Student: A loop glutamate on the bacterial RNA-binding protein KhpA touches both chains of this antibody Fv. Here are the sequences.

Target: MKDTLLYILTHIVDHPEAIEIVEQTDNERIIYLLTVAQEDMGKVIGKQGRIIRALRDLVKLMAAKEHTYVDIVLKEDEPIAQPTS

Starting design: VH: QVQLVQSGAEVKKPGASVKVSCKAFGYTFTDYLMHWVRQAPGQGLEWVGWIVLDSGRTRYAQKFQGRVTMTRDTSISTAYMELSRLRSDDTAVYYCARREFLYTGPLSDYWGQGTMVTVSS VL: DIQMTQSPSSVSASVGDRVTIACQASQSISSYLNWYQQRPGKAPQLLIYKASNLGSGVPSRFSGSGSGTDFTLTINSLQPEDFATYYCQQYYSGPITFGGGTKLEIK

Predicted structure:
Amino acid sequence: MKDTLLYILTHIVDHPEAIEIVEQTDNERIIYLLTVAQEDMGKVIGKQGRIIRALRDLVKLMAAKEHTYVDIVLKEDEPIAQPTS
Amino acid sequence: QVQLVQSGAEVKKPGASVKVSCKAFGYTFTDYLMHWVRQAPGQGLEWVGWIVLDSGRTRYAQKFQGRVTMTRDTSISTAYMELSRLRSDDTAVYYCARREFLYTGPLSDYWGQGTMVTVSS
Amino acid sequence: DIQMTQSPSSVSASVGDRVTIACQASQSISSYLNWYQQRPGKAPQLLIYKASNLGSGVPSRFSGSGSGTDFTLTINSLQPEDFATYYCQQYYSGPITFGGGTKLEIK
Repeated sequence: MKDTLLYILTHIVDHPEAIEIVEQTDNERIIYLLTVAQEDMGKVIGKQGRIIRALRDLVKLMAAKEHTYVDIVLKEDEPIAQPTS
Repeated sequence: QVQLVQSGAEVKKPGASVKVSCKAFGYTFTDYLMHWVRQAPGQGLEWVGWIVLDSGRTRYAQKFQGRVTMTRDTSISTAYMELSRLRSDDTAVYYCARREFLYTGPLSDYWGQGTMVTVSS
Repeated sequence: DIQMTQSPSSVSASVGDRVTIACQASQSISSYLNWYQQRPGKAPQLLIYKASNLGSGVPSRFSGSGSGTDFTLTINSLQPEDFATYYCQQYYSGPITFGGGTKLEIK
């Protein structure tokens, strides 16, 4: 899962030096907190969110084969005014 | 324990080339970005470039473009930096340093011990 | 290229002092800034990452702050092992660049 995510990210971003993946585990759930360079955010999100959604779907499919729940949360460097619901 | 061990000091003449090695111990070699950073005597740090150890993708600082080549051999967990057409102002200590992409606690980095390259006529 | 300007270039201080080192970027780098410590004769070591996060094993007397163009490294209650040169480094855009360094000397 994480190896595949890292492989894809290092091939699509211009600034792999800014990639950060923080793994968090909560009640048998794995959450990857993903940070990329600001100028790579558009590449990772993609038009209408297509790229980040595809990344989530791929990683969730891989996790299902391992009987694991996973999610990817794309972090912004600036604080968000309030959490999403 | 993670450790980066670099090749020994080199003395070169202007116009020659040098190839510095950096062997990694104690972690999965291909999960990291390897930086090369140099430091001339009494001077600050200067970034030379990086290599993505899995793919071999590189990026070099503009001043080294055309003279530097970064490679790796994953079978022996070793990264290389080759600098050609050496000049006296290339005299420096050359460091390799790894950057983690993925972590669960506070970030760590690791640096090699440095390789002194002296360019003199 | 993004220029990183450190000030002061050197500072003399005593054990127990508070020391503040500044780093200014030529354009906004958000929080994409690291601080490194280099003791004499040694390789640099990560001190602060992403402007304000302590690296692994770094004592809590170190702290980083700032975002955008202006960044600060603070050392509370200076210890003998803290006499070193400190570098800021941006990784926001273009080639990675370092500040010129700040040498912290014992008074």

What surrounds that glutamate?

Tutor: It is E17, enclosed by H:L33, H:W50, L:Y91 and L:I96. H: and L: mark the binder's heavy and light chains, each numbered sequentially, while target residues have no prefix. Nearby, CDR-H2 meets a helix and CDR-H3 pairs with a strand. All structures and binding changes here are computed predictions, not measurements. Each variant is built on and compared with the best design so far, the reference.

Student: Is the H:R57S, L:Y91Q variant worse at binding than the reference?

Tutor: Yes, it is predicted to be worse. H:R57 hydrogen-bonds to the backbone of T10 and V13, and L:Y91 rests against E17 and A18. Serine probably cannot reach that backbone, but the variant has no reliable structure to confirm this.

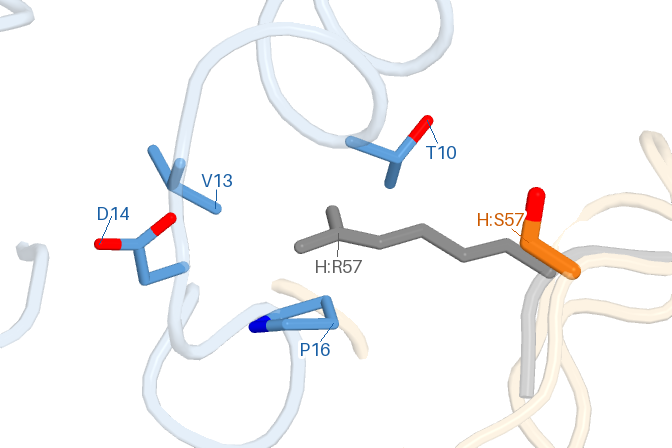
H:R57S laid onto the reference pose near T10, V13, D14 and P16, with the old side chain gray, the new one orange and target residues blue. Throughout, dashed lines are the polar contacts of just the one model drawn; only those that persist from model to model count as bonds in the text.

Student: Might H:Y103N with L:Y92T be expected to bind more poorly?

Tutor: Yes, poorer binding is expected. H:Y103 covers E20 and V22 on the strand and hydrogen-bonds to E20, while L:Y92 touches Q38. Smaller side chains may surrender that packing, though their placement is uncertain.

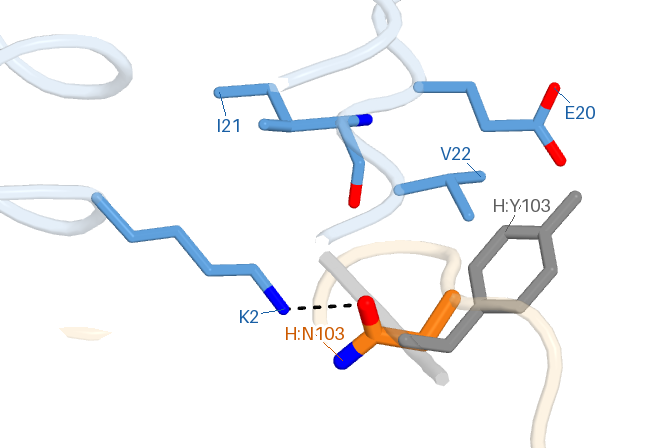
H:Y103N beside K2, E20, I21 and V22.

Student: Is H:V52F with H:T104H likely to strengthen binding?

Tutor: No, the prediction is weaker binding. H:V52 grazes T10 and P16, and H:T104 lies against E23. Rings could crowd these spots, but the new complex is too uncertain to tell.

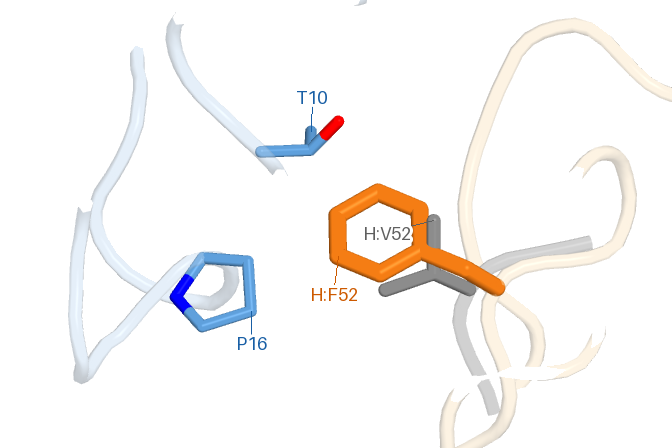
H:V52F laid onto the reference pose near T10 and P16.

Student: Is the L:Y49F, L:Y91F variant worse than the reference?

Tutor: Yes, its modelled binding is worse. Framework residue L:Y49 only brushes E20, whereas L:Y91 sits against E17 and A18. Each loses just a hydroxyl, suggesting that at least one hydroxyl is useful, although no dependable pose shows how.

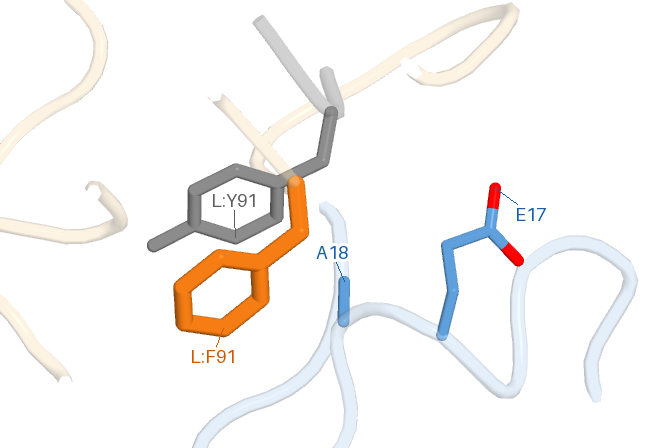
L:Y91F beside E17 and A18.

Student: Might H:D54I with H:L102I bind more poorly?

Tutor: No, it is expected to bind better, and it becomes the reference. H:I54 meets Y7 as the aspartate does, plausibly giving that ring a more suitable, nonpolar neighbour. H:I102 keeps K2 and I21 but loses the target's Y32. Elsewhere, H:R59 gains a salt bridge to E17. Neither replacement can be credited alone.

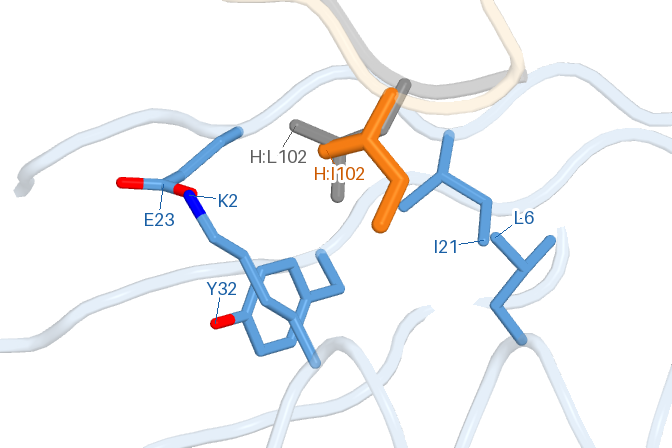
H:L102I among target residues K2, L6, I21, E23 and Y32.

Student: Is H:R59N with H:R99I likely to strengthen binding?

Tutor: No, it is predicted to weaken it greatly. Besides bridging to E17, H:R59 hydrogen-bonds to H15 and the D14 backbone, and H:R99 just reaches E17. The variant cannot be placed reliably, but removing positive charges beside this acidic loop is a plausible cause.

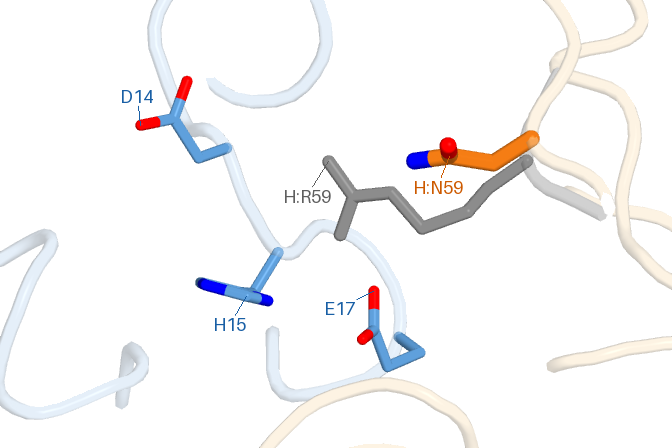
H:R59N laid onto the reference pose near D14, H15 and E17.

Student: Is the H:F101I, L:I96K variant worse at binding?

Tutor: Yes, it is computed to be worse. H:I101 retains L6, I19 and the backbone bond to I21, but lacks the ring's contact with T10. L:K96 adds a salt bridge to E17, while H:R59 loses D14 and L:Y91 loses A18. The new charge pair apparently cannot offset the losses.

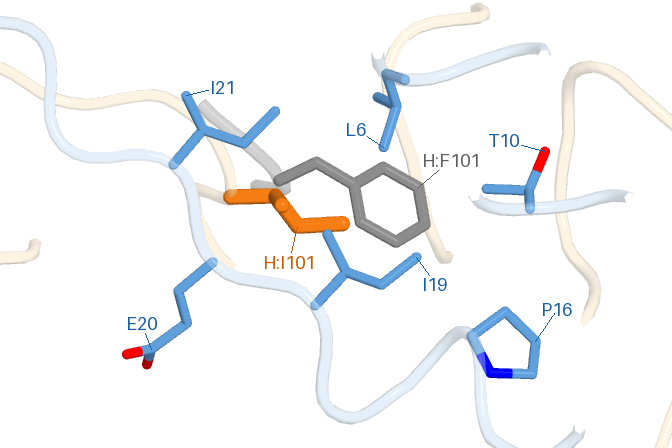
H:F101I among L6, T10, P16, I19, E20 and I21.

Student: Might H:Y32S with H:E100P be expected to bind more poorly?

Tutor: No, far better binding is predicted, making this the reference. Neither position steadily touches the target before or after, so direct contacts do not explain it. Elsewhere, H:I102 gains L6, H:D31 no longer sits near the like-charged D3, and L:Y32 loses its hydrogen bond to D77. Proline may stiffen CDR-H3, and shedding a glutamate may suit this acidic site, but both ideas are inferences.

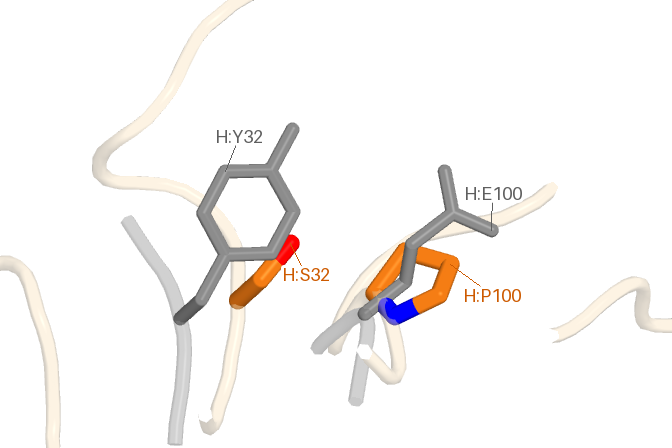
H:Y32S and H:E100P, with no target residue close enough to draw.

Student: Is H:S55I with H:D109I likely to strengthen binding?

Tutor: Yes, that is the prediction, and both replacements carry forward. Where serine only skims Y7, T10 and H11, H:I55 packs against them, probably filling space along the helix. Position H:109 makes no lasting target contact either way, though losing its negative charge could contribute. H:R99 also gains a hydrogen bond to the I19 backbone.

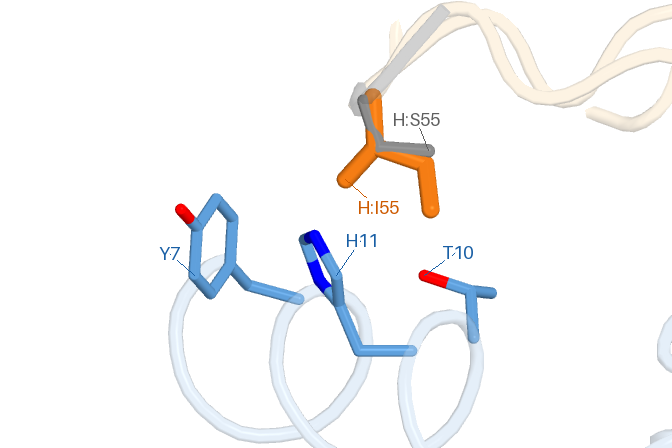
H:S55I beside Y7, T10 and H11.

Student: Is the H:Y103T, L:Y32V variant worse than the reference?

Tutor: No, it is predicted to be about equivalent, so the reference stays. H:T103 gives up the contacts with E20 and V22 but keeps the backbone bonds to I21 and E23. L:V32 loses A18 and the hydrogen bond to the V36 backbone. A new hydrogen bond from L:Y91 to E20 may compensate.

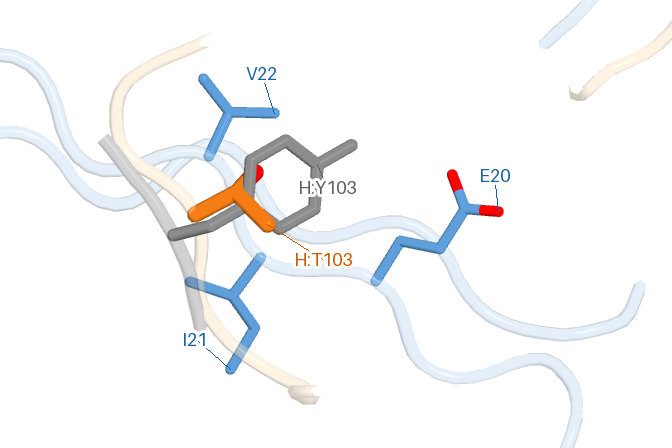
H:Y103T beside E20, I21 and V22.

Student: Might H:F101Y with L:Y91N bind more poorly?

Tutor: Yes, poorer binding is expected. H:Y101 gains a hydrogen bond to the P16 backbone but leaves T10, and L:N91 loses A18. In CDR-H2, H:W50 loses P16, H:R57 loses D14, and H:I54 trades D3 for T10. Accommodating the hydroxyl may disturb the fit, or the missing light-chain ring may be responsible.

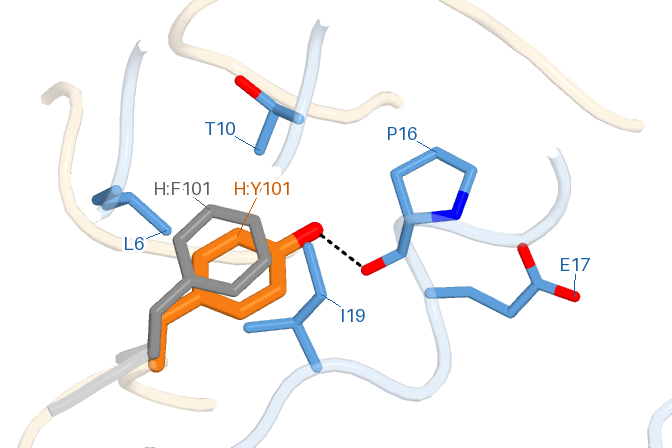
H:F101Y among L6, T10, P16, E17 and I19.

Student: Is H:L33V with H:Y103N likely to strengthen binding?

Tutor: No, modelled binding is far weaker. H:V33 still touches E17, but the H:R59 salt bridge to it disappears. H:N103 keeps its backbone bonds while losing E20 and V22. Threonine sheds those same contacts in a neutral variant, so I suspect the disturbance around E17, although asparagine's lower preference for strands could also matter.

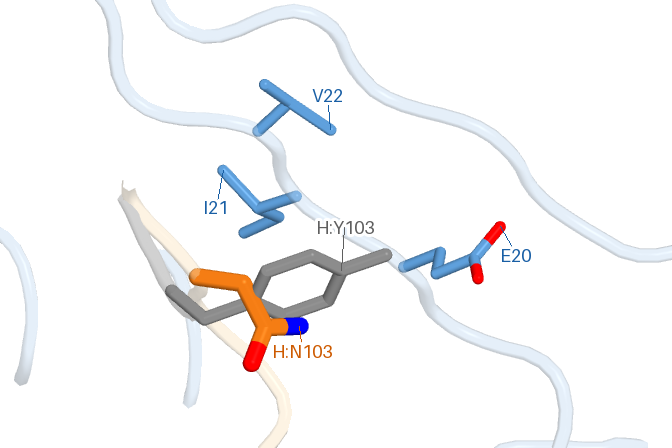
H:Y103N beside E20, I21 and V22.

Student: Is the L:S30K, L:S93N variant worse at binding?

Tutor: No, its computed binding is similar, and neither replacement is kept. L:K30 exchanges serine's hydrogen bond to D77 for one to Q38, perhaps an even trade. Position L:93 remains at the fringe of H15.

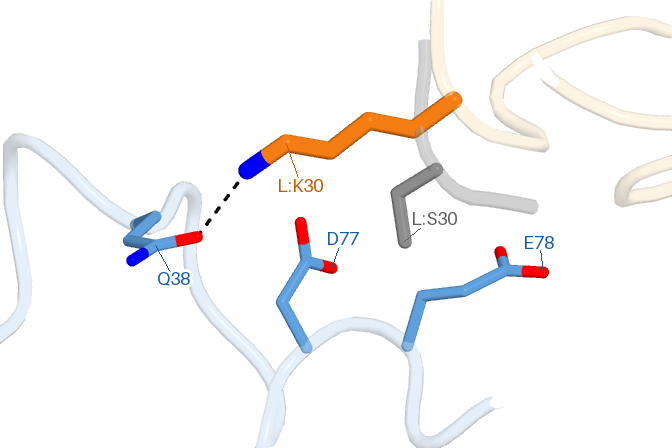
L:S30K near Q38, D77 and E78.

Student: Might H:Y103R with L:P95T bind more poorly?

Tutor: No, similar binding is expected, leaving the reference unchanged. H:R103 preserves the backbone pairing and the V22 contact, but loses E20 despite their opposite charges. H:T104 comes away from E23, and L:T95 merely grazes E17. Again, the backbone at H:103 seems to matter more than the ring.

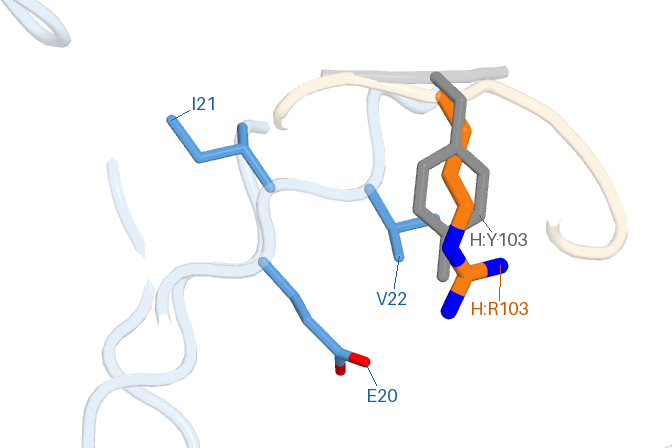
H:Y103R beside E20, I21 and V22.

Student: Is H:I102N with H:Y103V likely to strengthen binding?

Tutor: No, a large loss is predicted. H:N102 keeps K2 but loses L6 and I21, nonpolar partners that probably suit an amide badly. H:V103 still touches E20 and pairs with I21, but loses V22, the E20 hydrogen bond and the backbone bond to E23. Farther off, H:I54 loses D3, and H:R57 loses D14 and P16.

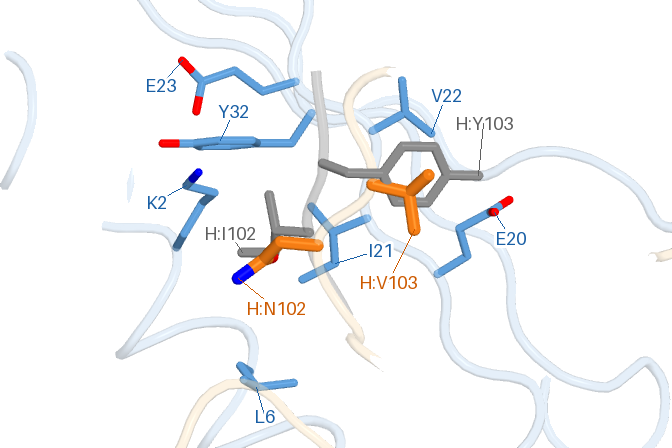
H:I102N and H:Y103V among target residues K2, L6, E20, I21, V22 and E23.

Student: Which design comes out best overall?

Tutor: The one carrying H:Y32S, H:D54I, H:S55I, H:E100P, H:L102I and H:D109I. It is predicted to bind far better than the start, with a confidently modelled interface.

Final design: VH: QVQLVQSGAEVKKPGASVKVSCKAFGYTFTDSLMHWVRQAPGQGLEWVGWIVLIIGRTRYAQKFQGRVTMTRDTSISTAYMELSRLRSDDTAVYYCARRPFIYTGPLSIYWGQGTMVTVSS VL: DIQMTQSPSSVSASVGDRVTIACQASQSISSYLNWYQQRPGKAPQLLIYKASNLGSGVPSRFSGSGSGTDFTLTINSLQPEDFATYYCQQYYSGPITFGGGTKLEIK

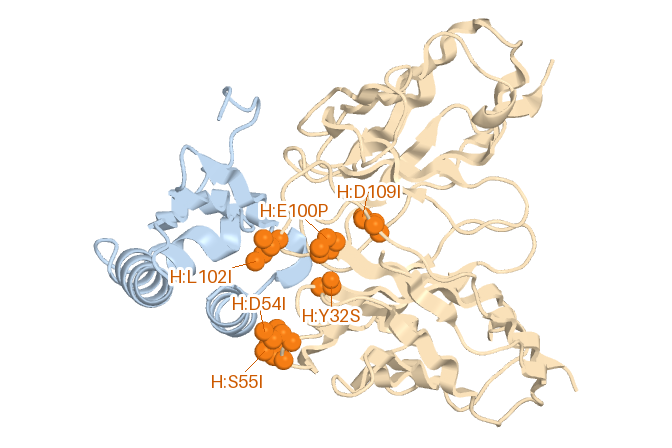
The final complex, with the target pale blue, the binder pale orange and side chains that differ from the start as orange spheres.

Student: So what does this target want from a binder?

Tutor: The replacements come in pairs, so lessons about single positions are tentative. Along the helix, the predictions favor nonpolar side chains, with H:I54 and H:I55 against Y7. Between helix and strand, they favor H:F101 on L6, T10 and I19, and H:I102 on L6 and I21. H:F101 and H:Y103 pair with the strand through their backbones, and H:103 can accept threonine or arginine.

At the acidic loop, they favor arginines: H:R57 and H:R99 bonding to the backbone, and H:R59 bridging to E17, with H:L33 and H:W50 packed alongside and L:Y91 on A18. Away from the contacts, they favor the variants with H:S32, H:P100 and H:I109, and every improving pair removes an acidic residue.

They argue against shortening those arginines, adding bulk at H:52 and H:104 together, making H:102 polar, putting asparagine at H:103, or replacing H:F101 or L:Y91.